Researcher: The target is serine-protein kinase RsbW from Urinicoccus.

Target sequence: MNDFLSLSFPRKKDYIPVARLTTSYLASLKNLDLDTIEDLRMIVTEACNLSYFLQEDQGDISLKISLGKEEITFAISCPYPEKIKEDDGSLMSESIIRSLADDLDYRDSTMLIFKSIYTDQ

Starting nanobody, numbered sequentially along the chain: QVKLEESGGGLVQAGGSLRLSCAASGRTDSIYAMGWFRQTPGKERELVAAISLRIGKAHYADSVKGRFTISRDNAKSTVYLQMNSLKPEDTAVYYCAARRPFSDADYWGPGTQVTVSS

The predicted pose of the binder on its target:
């Protein structure tokens, strides 16, 4: 059974800490080590940064965080991914996500991020 | 406040190597990631590589993967870019950038020129 939370929040940076706290709590349910939790916190932070830039002046940010047995998935609204190349900050954010996560896809105005999680055997 | 300074640029023959350094000073404990960008005149700046400082994990642009290596020395607040098998198309000004937690603003160095001759 996968645990998940879905968040919808205004395009205000004040709400990014909520995404980080939610991510930390879900990760704690799996007894992940501190380095992995910090990686996940950075991933969701950079995903929010990209969503804010690529969503310009439209709508709320939609974020779903899903926690499976061996992976965590982030799905965040991302309607204009082609604009990443136009902004150095967005290029940095995307590169950080790719350095920390196992896969990153763009589909249906959504950014999908996948990360394998390790637990003791 | 963070200040970045690149070094190690210069002129090198194709096939050669250079190592760039970027030293960070000031409130460096607030930086969680650093990266290298490059720009040729008349073109947009492009990402070369980035590294997460807490874990040391890196990502590379496809055009440099396998030839360039980014690394860190947290004790010196410094990141490096080892550039091997250099090609004339690697000629550019190379910029260091640093990312603070919970901010969309980056710090930038002044850049260092790398010129690869045929």
């Amino acid at each position: 059974m996968n645990d998940f939370l879905s968040l919808s929040f205004p395009r205000k940076k004040d709400y990014i800490p909520v995404a980080r706290l939610t991510t930390s709590y879900l990760a704690s349910l799996k007894n992940l080590d501190l380095d992995t939790i910090e990686d996940l916190r950075m991933i969701v932070t950079e995903a929010c940064n990209l969503s804010y830039f690529l969503q310009e002046d439209q709508g709320d940010i939609s974020l779903k965080i899903s926690l499976g047995k061996e992976e965590i998935t982030f799905a965040i609204s991302c309607p204009y991914p082609e604009k990443i190349k136009e902004d150095d900050g967005s290029l940095m954010s995307e590169s950080i996500i790719r350095s920390l996560a196992d896969d990153l896809d763009y589909r249906d105005s959504t950014m999908l991020i996948f990360k394998s999680i390790y637990t003791d055997q | 406040q963070v200040k970045l300074e690149e070094s190690g640029g210069g002129l090198v023959q194709a096939g050669g190597s250079l190592r760039l350094s970027c030293a960070a000073s000031g409130r460096t404990d607030s930086i969680y990631a650093m990266g290298w960008f490059r720009q040729t005149p008349g073109k947009e700046r492009e990402l070369v590589a980035a590294i997460s400082l807490r874990i040391g994990k890196a990502h590379y642009a496809d055009s440099v993967k396998g030839r360039f290596t980014i690394s860190r020395d947290n004790a010196k607040s410094t990141v490096y870019l080892q550039m091997n098998s250099l090609k004339p198309e690697d000629t550019a000004v190379y910029y260091c950038a640093a990312r603070r937690p919970f901010s969309d603003a980056d710090y930038w160095g002044p850049g260092t020129q790398v010129t690869v001759s045929s």

Modeller: All structures and binding outcomes here are computed rather than measured.

Researcher: What do the nanobody mutations Ser52Arg and Lys57Arg do in CDR2?

Modeller: Predicted affinity falls, so the start remains our reference. Arg52 rests on target Leu100 as serine does, but position 57 loses target Ser99 and stays near target Lys115. Extra positive charge may be unwelcome there.

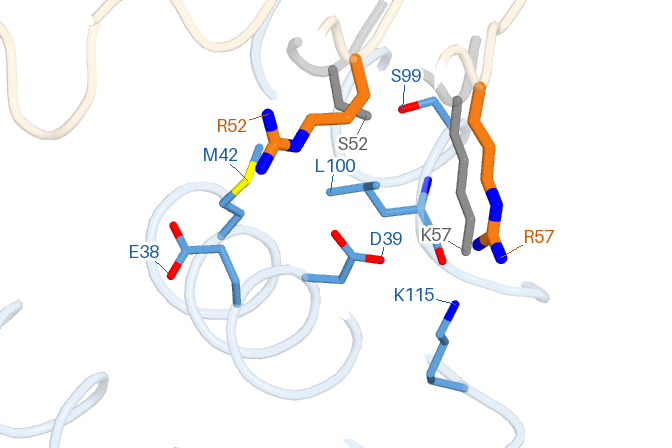
Ser52Arg and Lys57Arg, with old side chains gray, new ones orange, and target residues including Ser99, Leu100 and Lys115 blue. Each close-up shows one of several predicted models, with close polar atoms joined by dashes; the description keeps to bonds found in a majority of the models.

Researcher: What about Ala33Trp in CDR1 with Arg54Tyr in CDR2?

Modeller: The prediction is about level, and the reference stays. Trp33 keeps target Ile96, adds Ser95 and hydrogen-bonds to Ser99, while Tyr54 cannot keep arginine's salt bridge to target Glu38. Gains and losses may cancel.

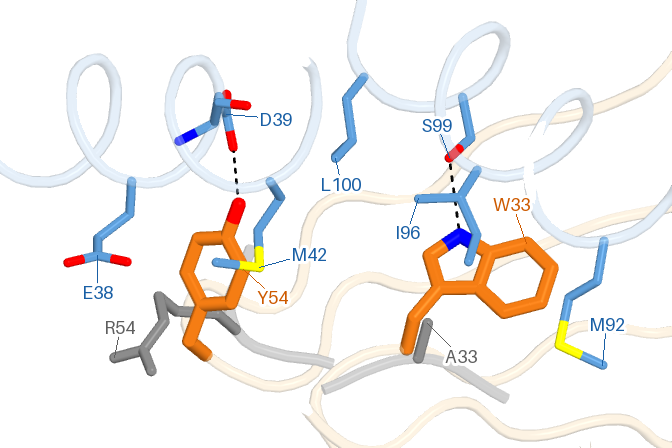
Ala33Trp and Arg54Tyr near target Glu38, Ile96 and Ser99.

Researcher: And two CDR2 tyrosines, Ser52Tyr and His59Tyr?

Modeller: Predicted affinity hardly moves, so neither is kept. Tyr52 adds contact with target Met42 and a hydrogen bond to Asp39. Tyr59 still covers target Ser95, Arg98 and Ser99, but lacks histidine's hydrogen bond to Ser95.

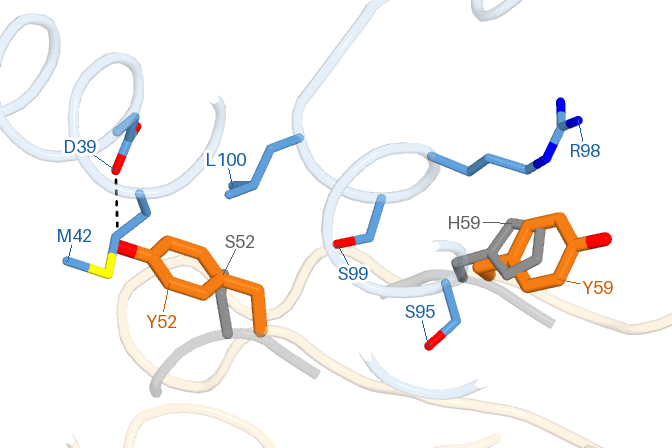
Ser52Tyr and His59Tyr among target Asp39, Met42, Ser95 and Arg98.

Researcher: How do Arg99Gly and Ser103Gly fare in CDR3?

Modeller: They score far below the reference. Arg99 makes a salt bridge to target Glu46, hydrogen-bonds to Ser93 and the Gly89 backbone, and lies against Met92 and Ile96. Glycine gives up nearly all of this. Binder Ser103 has no lasting contact to lose, so the arginine is the likelier cause.

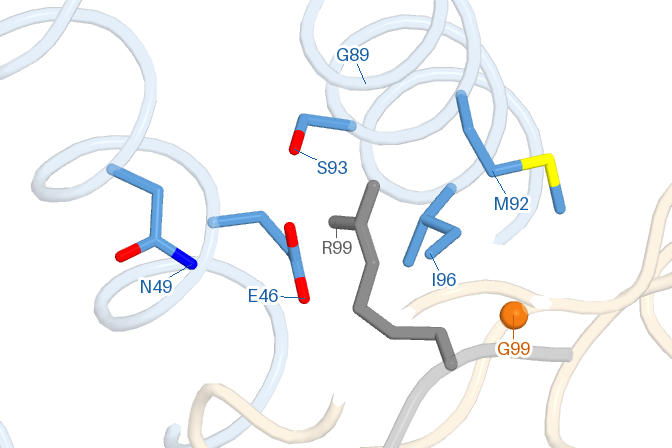
Arg99Gly beside target Glu46, Gly89, Met92, Ser93 and Ile96.

Researcher: What happens with His59Gly in CDR2 and Ala97Val in CDR3?

Modeller: This variant comes out behind in the prediction. Val97 sits closer against target Met92, but Gly59 loses the hydrogen bond to target Ser95 and most of the packing along that helix, which probably matters more.

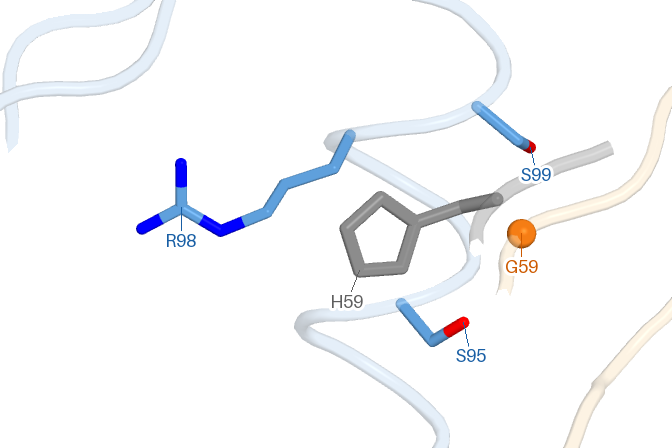
His59Gly facing target Ser95, Arg98 and Ser99.

Researcher: Take Ala58Leu in CDR2 with Phe102Leu in CDR3.

Modeller: Predicted affinity decreases sharply. Position 58 only grazes target Ser99 either way. Phe102 lies against target Arg20, whereas leucine meets Ile16 instead. An aromatic face can pair favorably with arginine's positive charge, which may be what is missing.

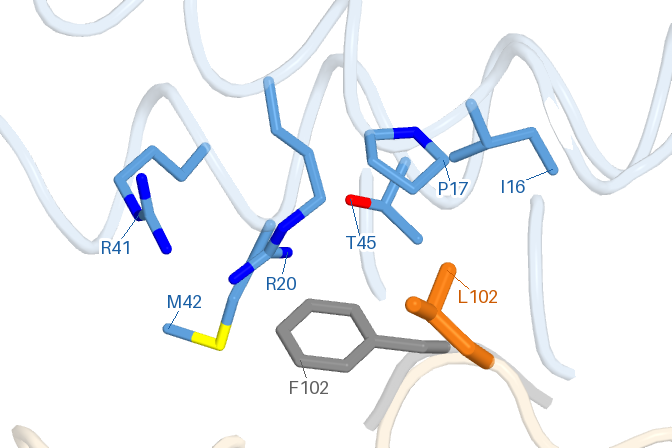
Phe102Leu near target Ile16, Pro17 and Arg20.

Researcher: What about Arg54His with Arg99Gln?

Modeller: The variant scores far below the reference. No reliable binding arrangement emerges, so its contacts are unknown. Both mutations remove arginines that pair with target glutamates, Glu38 and Glu46 respectively, a plausible reason.

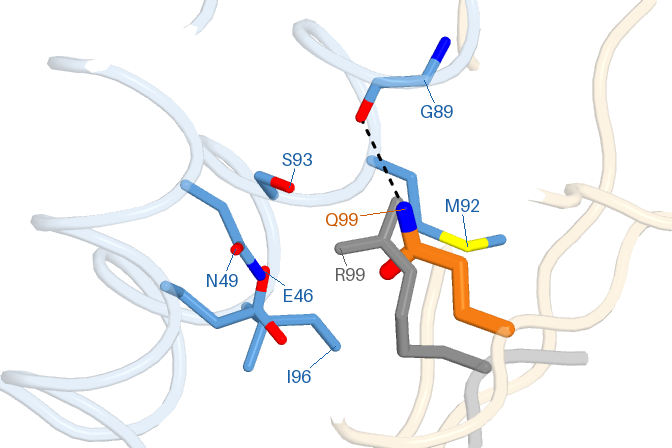
Arg99Gln with target Glu46, Met92, Ser93 and Ile96.

Researcher: And Tyr32Trp in CDR1 with Arg99His?

Modeller: Predicted affinity falls steeply. Trp32 keeps target Met42 and gains Thr45, but loses Ile96 and tyrosine's hydrogen bond to Glu46. His99 hydrogen-bonds to target Glu46, without the salt bridge or the bonds to Gly89 and Ser93. Shorter and mostly uncharged, histidine seems a poor substitute.

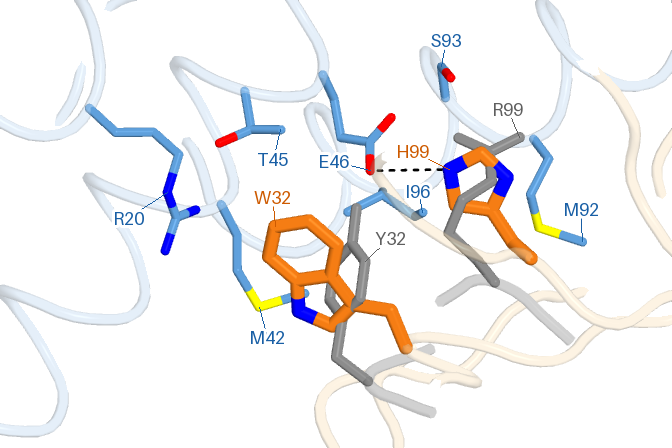
Tyr32Trp and Arg99His around target Met42, Thr45, Glu46 and Ile96.

Researcher: How do Phe102Tyr and Asp104Trp do in CDR3?

Modeller: Predicted affinity rises, making this the new reference. Tyr102 keeps a ring against target Arg20, adds a hydrogen bond to it, and reaches Ile16 and Pro17. Trp104 exchanges a salt bridge with target Lys13 for packing against Lys13 and target Tyr52. Either mutation could be responsible.

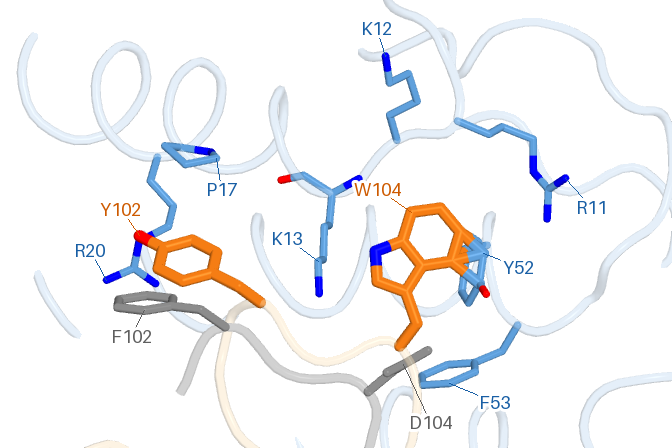
Phe102Tyr and Asp104Trp near target Lys13, Pro17, Arg20 and Tyr52.

Researcher: From there, what about Ser52Gly with Tyr102Trp?

Modeller: The pair comes out far behind in the prediction. Gly52 loses serine's contact with target Met42. Trp102 retains only target Pro17, giving up Ile16 and Arg20, so an aromatic ring alone may not suffice.

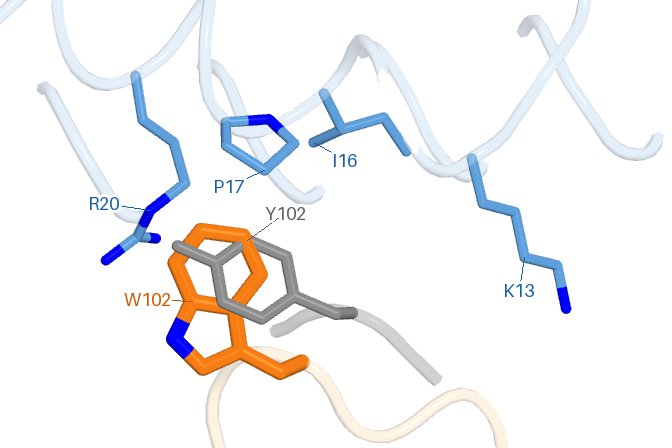
Tyr102Trp beside target Ile16, Pro17 and Arg20.

Researcher: And Ser52Leu with Tyr102Val?

Modeller: Predicted affinity decreases greatly. Leu52 trades target Met42 for Ile96 and Leu100, reasonable hydrophobic partners. The short Val102 makes no sustained contact, however, and losing tyrosine's interactions is the likelier problem.

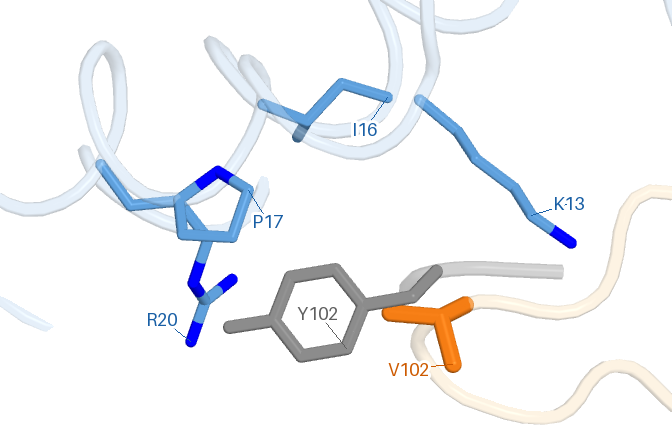
Tyr102Val with target Ile16, Pro17 and Arg20.

Researcher: What does Ser52Gly do alongside Arg99Gln?

Modeller: It scores far below the reference, with no trustworthy placement on the target. Contacts cannot explain this, though glutamine lacks the charge to pair with target Glu46, and every Arg99 replacement so far accompanies a large predicted loss.

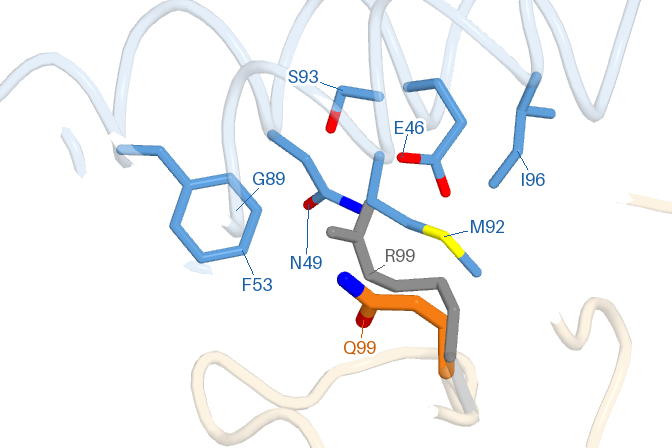
Arg99Gln laid onto the earlier design's pose, near target Glu46, Met92 and Ile96.

Researcher: How about Ser52Ile with Trp104Tyr?

Modeller: Predicted affinity increases, and this becomes the reference. Ile52 leaves target Met42 for Ile96, Ser99 and Leu100, a largely hydrophobic patch suited to its branched side chain. Tyr104 leaves target Lys13 and Tyr52 to lie against Asn49 and Gly89, hydrogen-bonding to Asp87 and Ser90. Binder Tyr102 also gains a hydrogen bond to target Glu38, so the credit cannot be assigned.

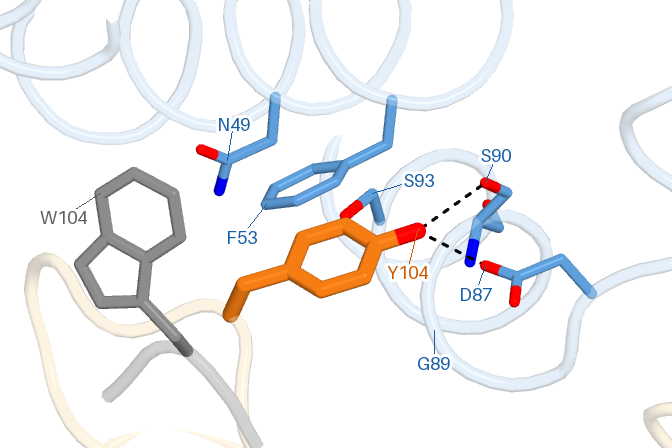
Trp104Tyr near target Asn49, Asp87, Gly89 and Ser90, with the old binder laid onto the new pose.

Researcher: What do Ile55Ser and Ala58Thr change in CDR2?

Modeller: Predicted affinity holds steady, and the reference stands. Ile55 only brushes target Asp39 and Leu100, and serine loses even that. Position 58 still skims target Ser99. Both appear peripheral.

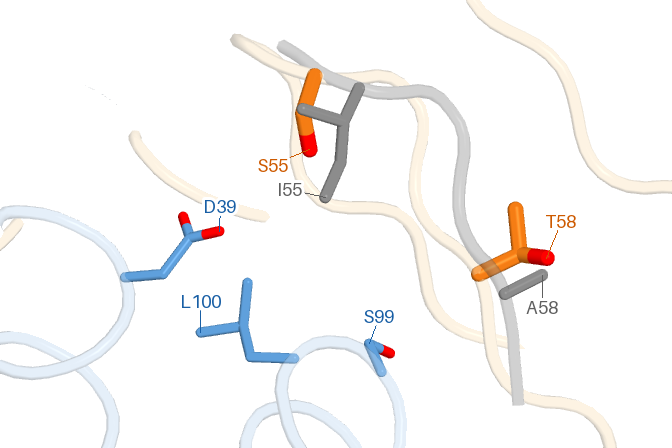
Ile55Ser and Ala58Thr near target Asp39, Ser99 and Leu100.

Researcher: And Pro101Leu with Asp106Leu in CDR3?

Modeller: They score level with the reference and are not kept. Leu101 contacts target Met42 just as proline does. Leu106 settles against target Asp88, Gly89 and Met92, where aspartate makes little contact, yet this brings no net predicted gain.

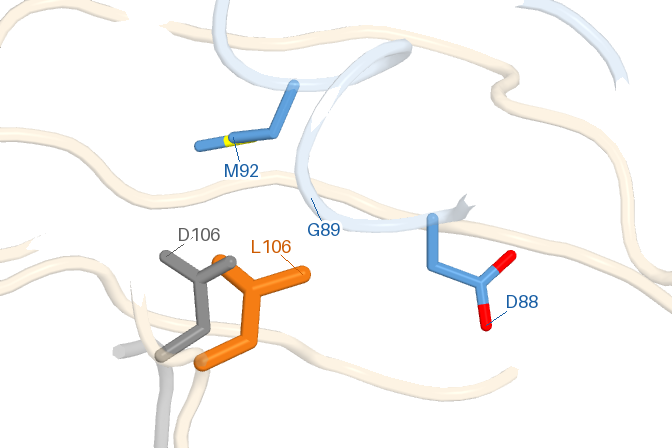
Asp106Leu beside target Asp88, Gly89 and Met92.

Researcher: What if Asp106Leu comes with Ala58Thr instead?

Modeller: That comes out behind in the prediction. Leu106 again meets target Asp88 and Met92, and Thr58 remains marginal. Hydrogen bonds from binder Tyr104 to target Ser90 and from the binder His59 backbone to target Ser99 disappear. Each mutation also occurs in a neutral variant, so the cause is unclear.

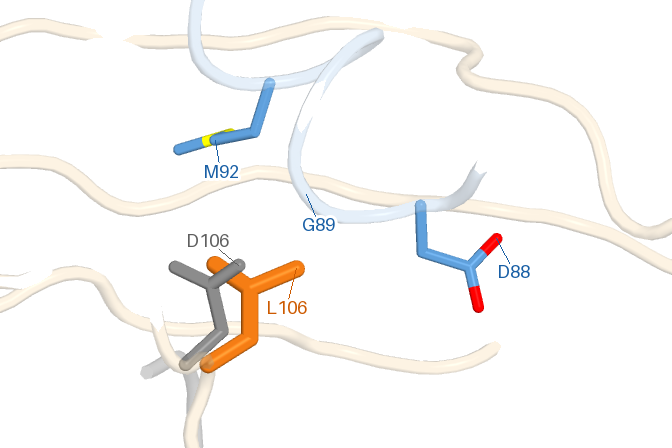
Asp106Leu facing target Asp88, Gly89 and Met92.

Researcher: How does Pro101Leu fare with Tyr104Asp?

Modeller: Predicted affinity is essentially unchanged, so the reference stays. Leu101 keeps target Met42. Asp104 loses tyrosine's hydrogen bonds but keeps target Asn49 and restores the salt bridge to Lys13, suggesting that this position has alternative ways to contribute.

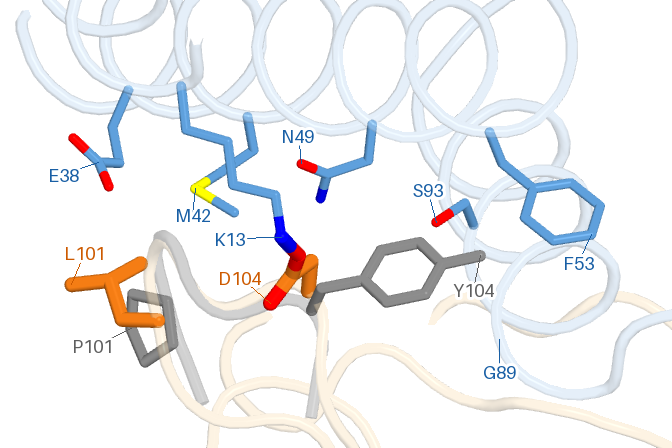
Pro101Leu and Tyr104Asp with target Lys13, Met42, Asn49 and Gly89.

Researcher: And Tyr32Gly with Pro101Leu?

Modeller: Predicted affinity rises, and both are kept. Gly32 gives up target Ile96, the hydrogen bond to Glu46 and most contact with Met42, while Leu101 stays on Met42. Binder Ile52 now reaches Met42 too, and binder Arg54 gains target Glu38 and a hydrogen bond to the Asp35 backbone. Removing the ring may let the loops settle, but the contacts do not clearly explain the gain, and Tyr32Gly is never seen alone.

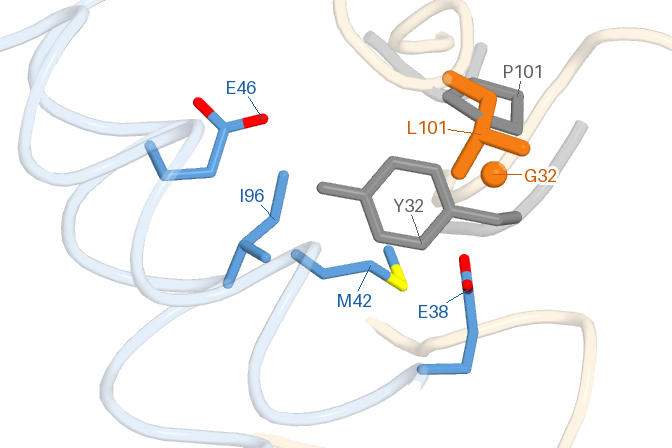
Tyr32Gly and Pro101Leu around target Glu38, Met42, Glu46 and Ile96.

Researcher: Which design is best overall?

Modeller: That last variant, carrying Tyr32Gly, Ser52Ile, Pro101Leu, Phe102Tyr and Asp104Tyr. It scores far above the start, with a confidently predicted interface.

Final sequence: QVKLEESGGGLVQAGGSLRLSCAASGRTDSIGAMGWFRQTPGKERELVAAIILRIGKAHYADSVKGRFTISRDNAKSTVYLQMNSLKPEDTAVYYCAARRLYSYADYWGPGTQVTVSS

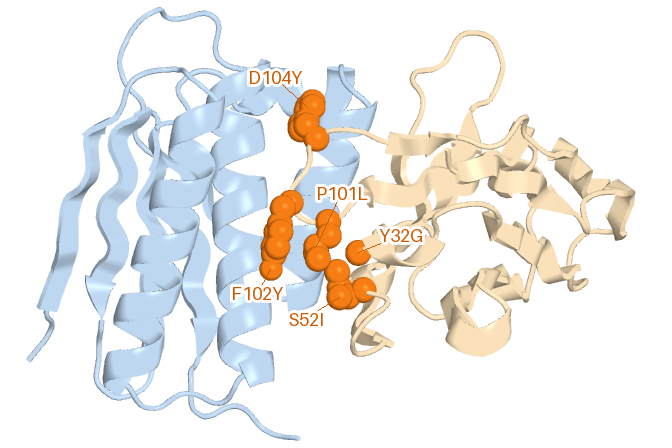
The final complex, with the target pale blue, the binder pale orange and side chains differing from the start as orange spheres.

Researcher: What does this target want from a binder?

Modeller: The predictions favor arginine at binder position 99, pairing with target Glu46 and lying across Met92 and Ile96. They favor tyrosine at 102, which in the final model contacts target Arg20 and hydrogen-bonds to Glu38 and Arg41.

Around these, the best design places hydrophobic Ile52 against target Met42, Ile96 and Leu100, positive Arg54 beside target Asp35, Glu38 and Asp39, and a ring at 59 along the target's Ser95 helix. Framework Phe37, Arg45, Leu47 and Trp108 cover the target from Asp88 to Ser95. Position 104 accepts tyrosine or aspartate, and glycine at 32 works alongside Leu101.

The predictions disfavor variants that replace Arg99, put leucine, valine or tryptophan at 102, reduce 52 or 59 to glycine, or place arginines at both 52 and 57. Because the mutations come in pairs, each single-position preference remains an inference.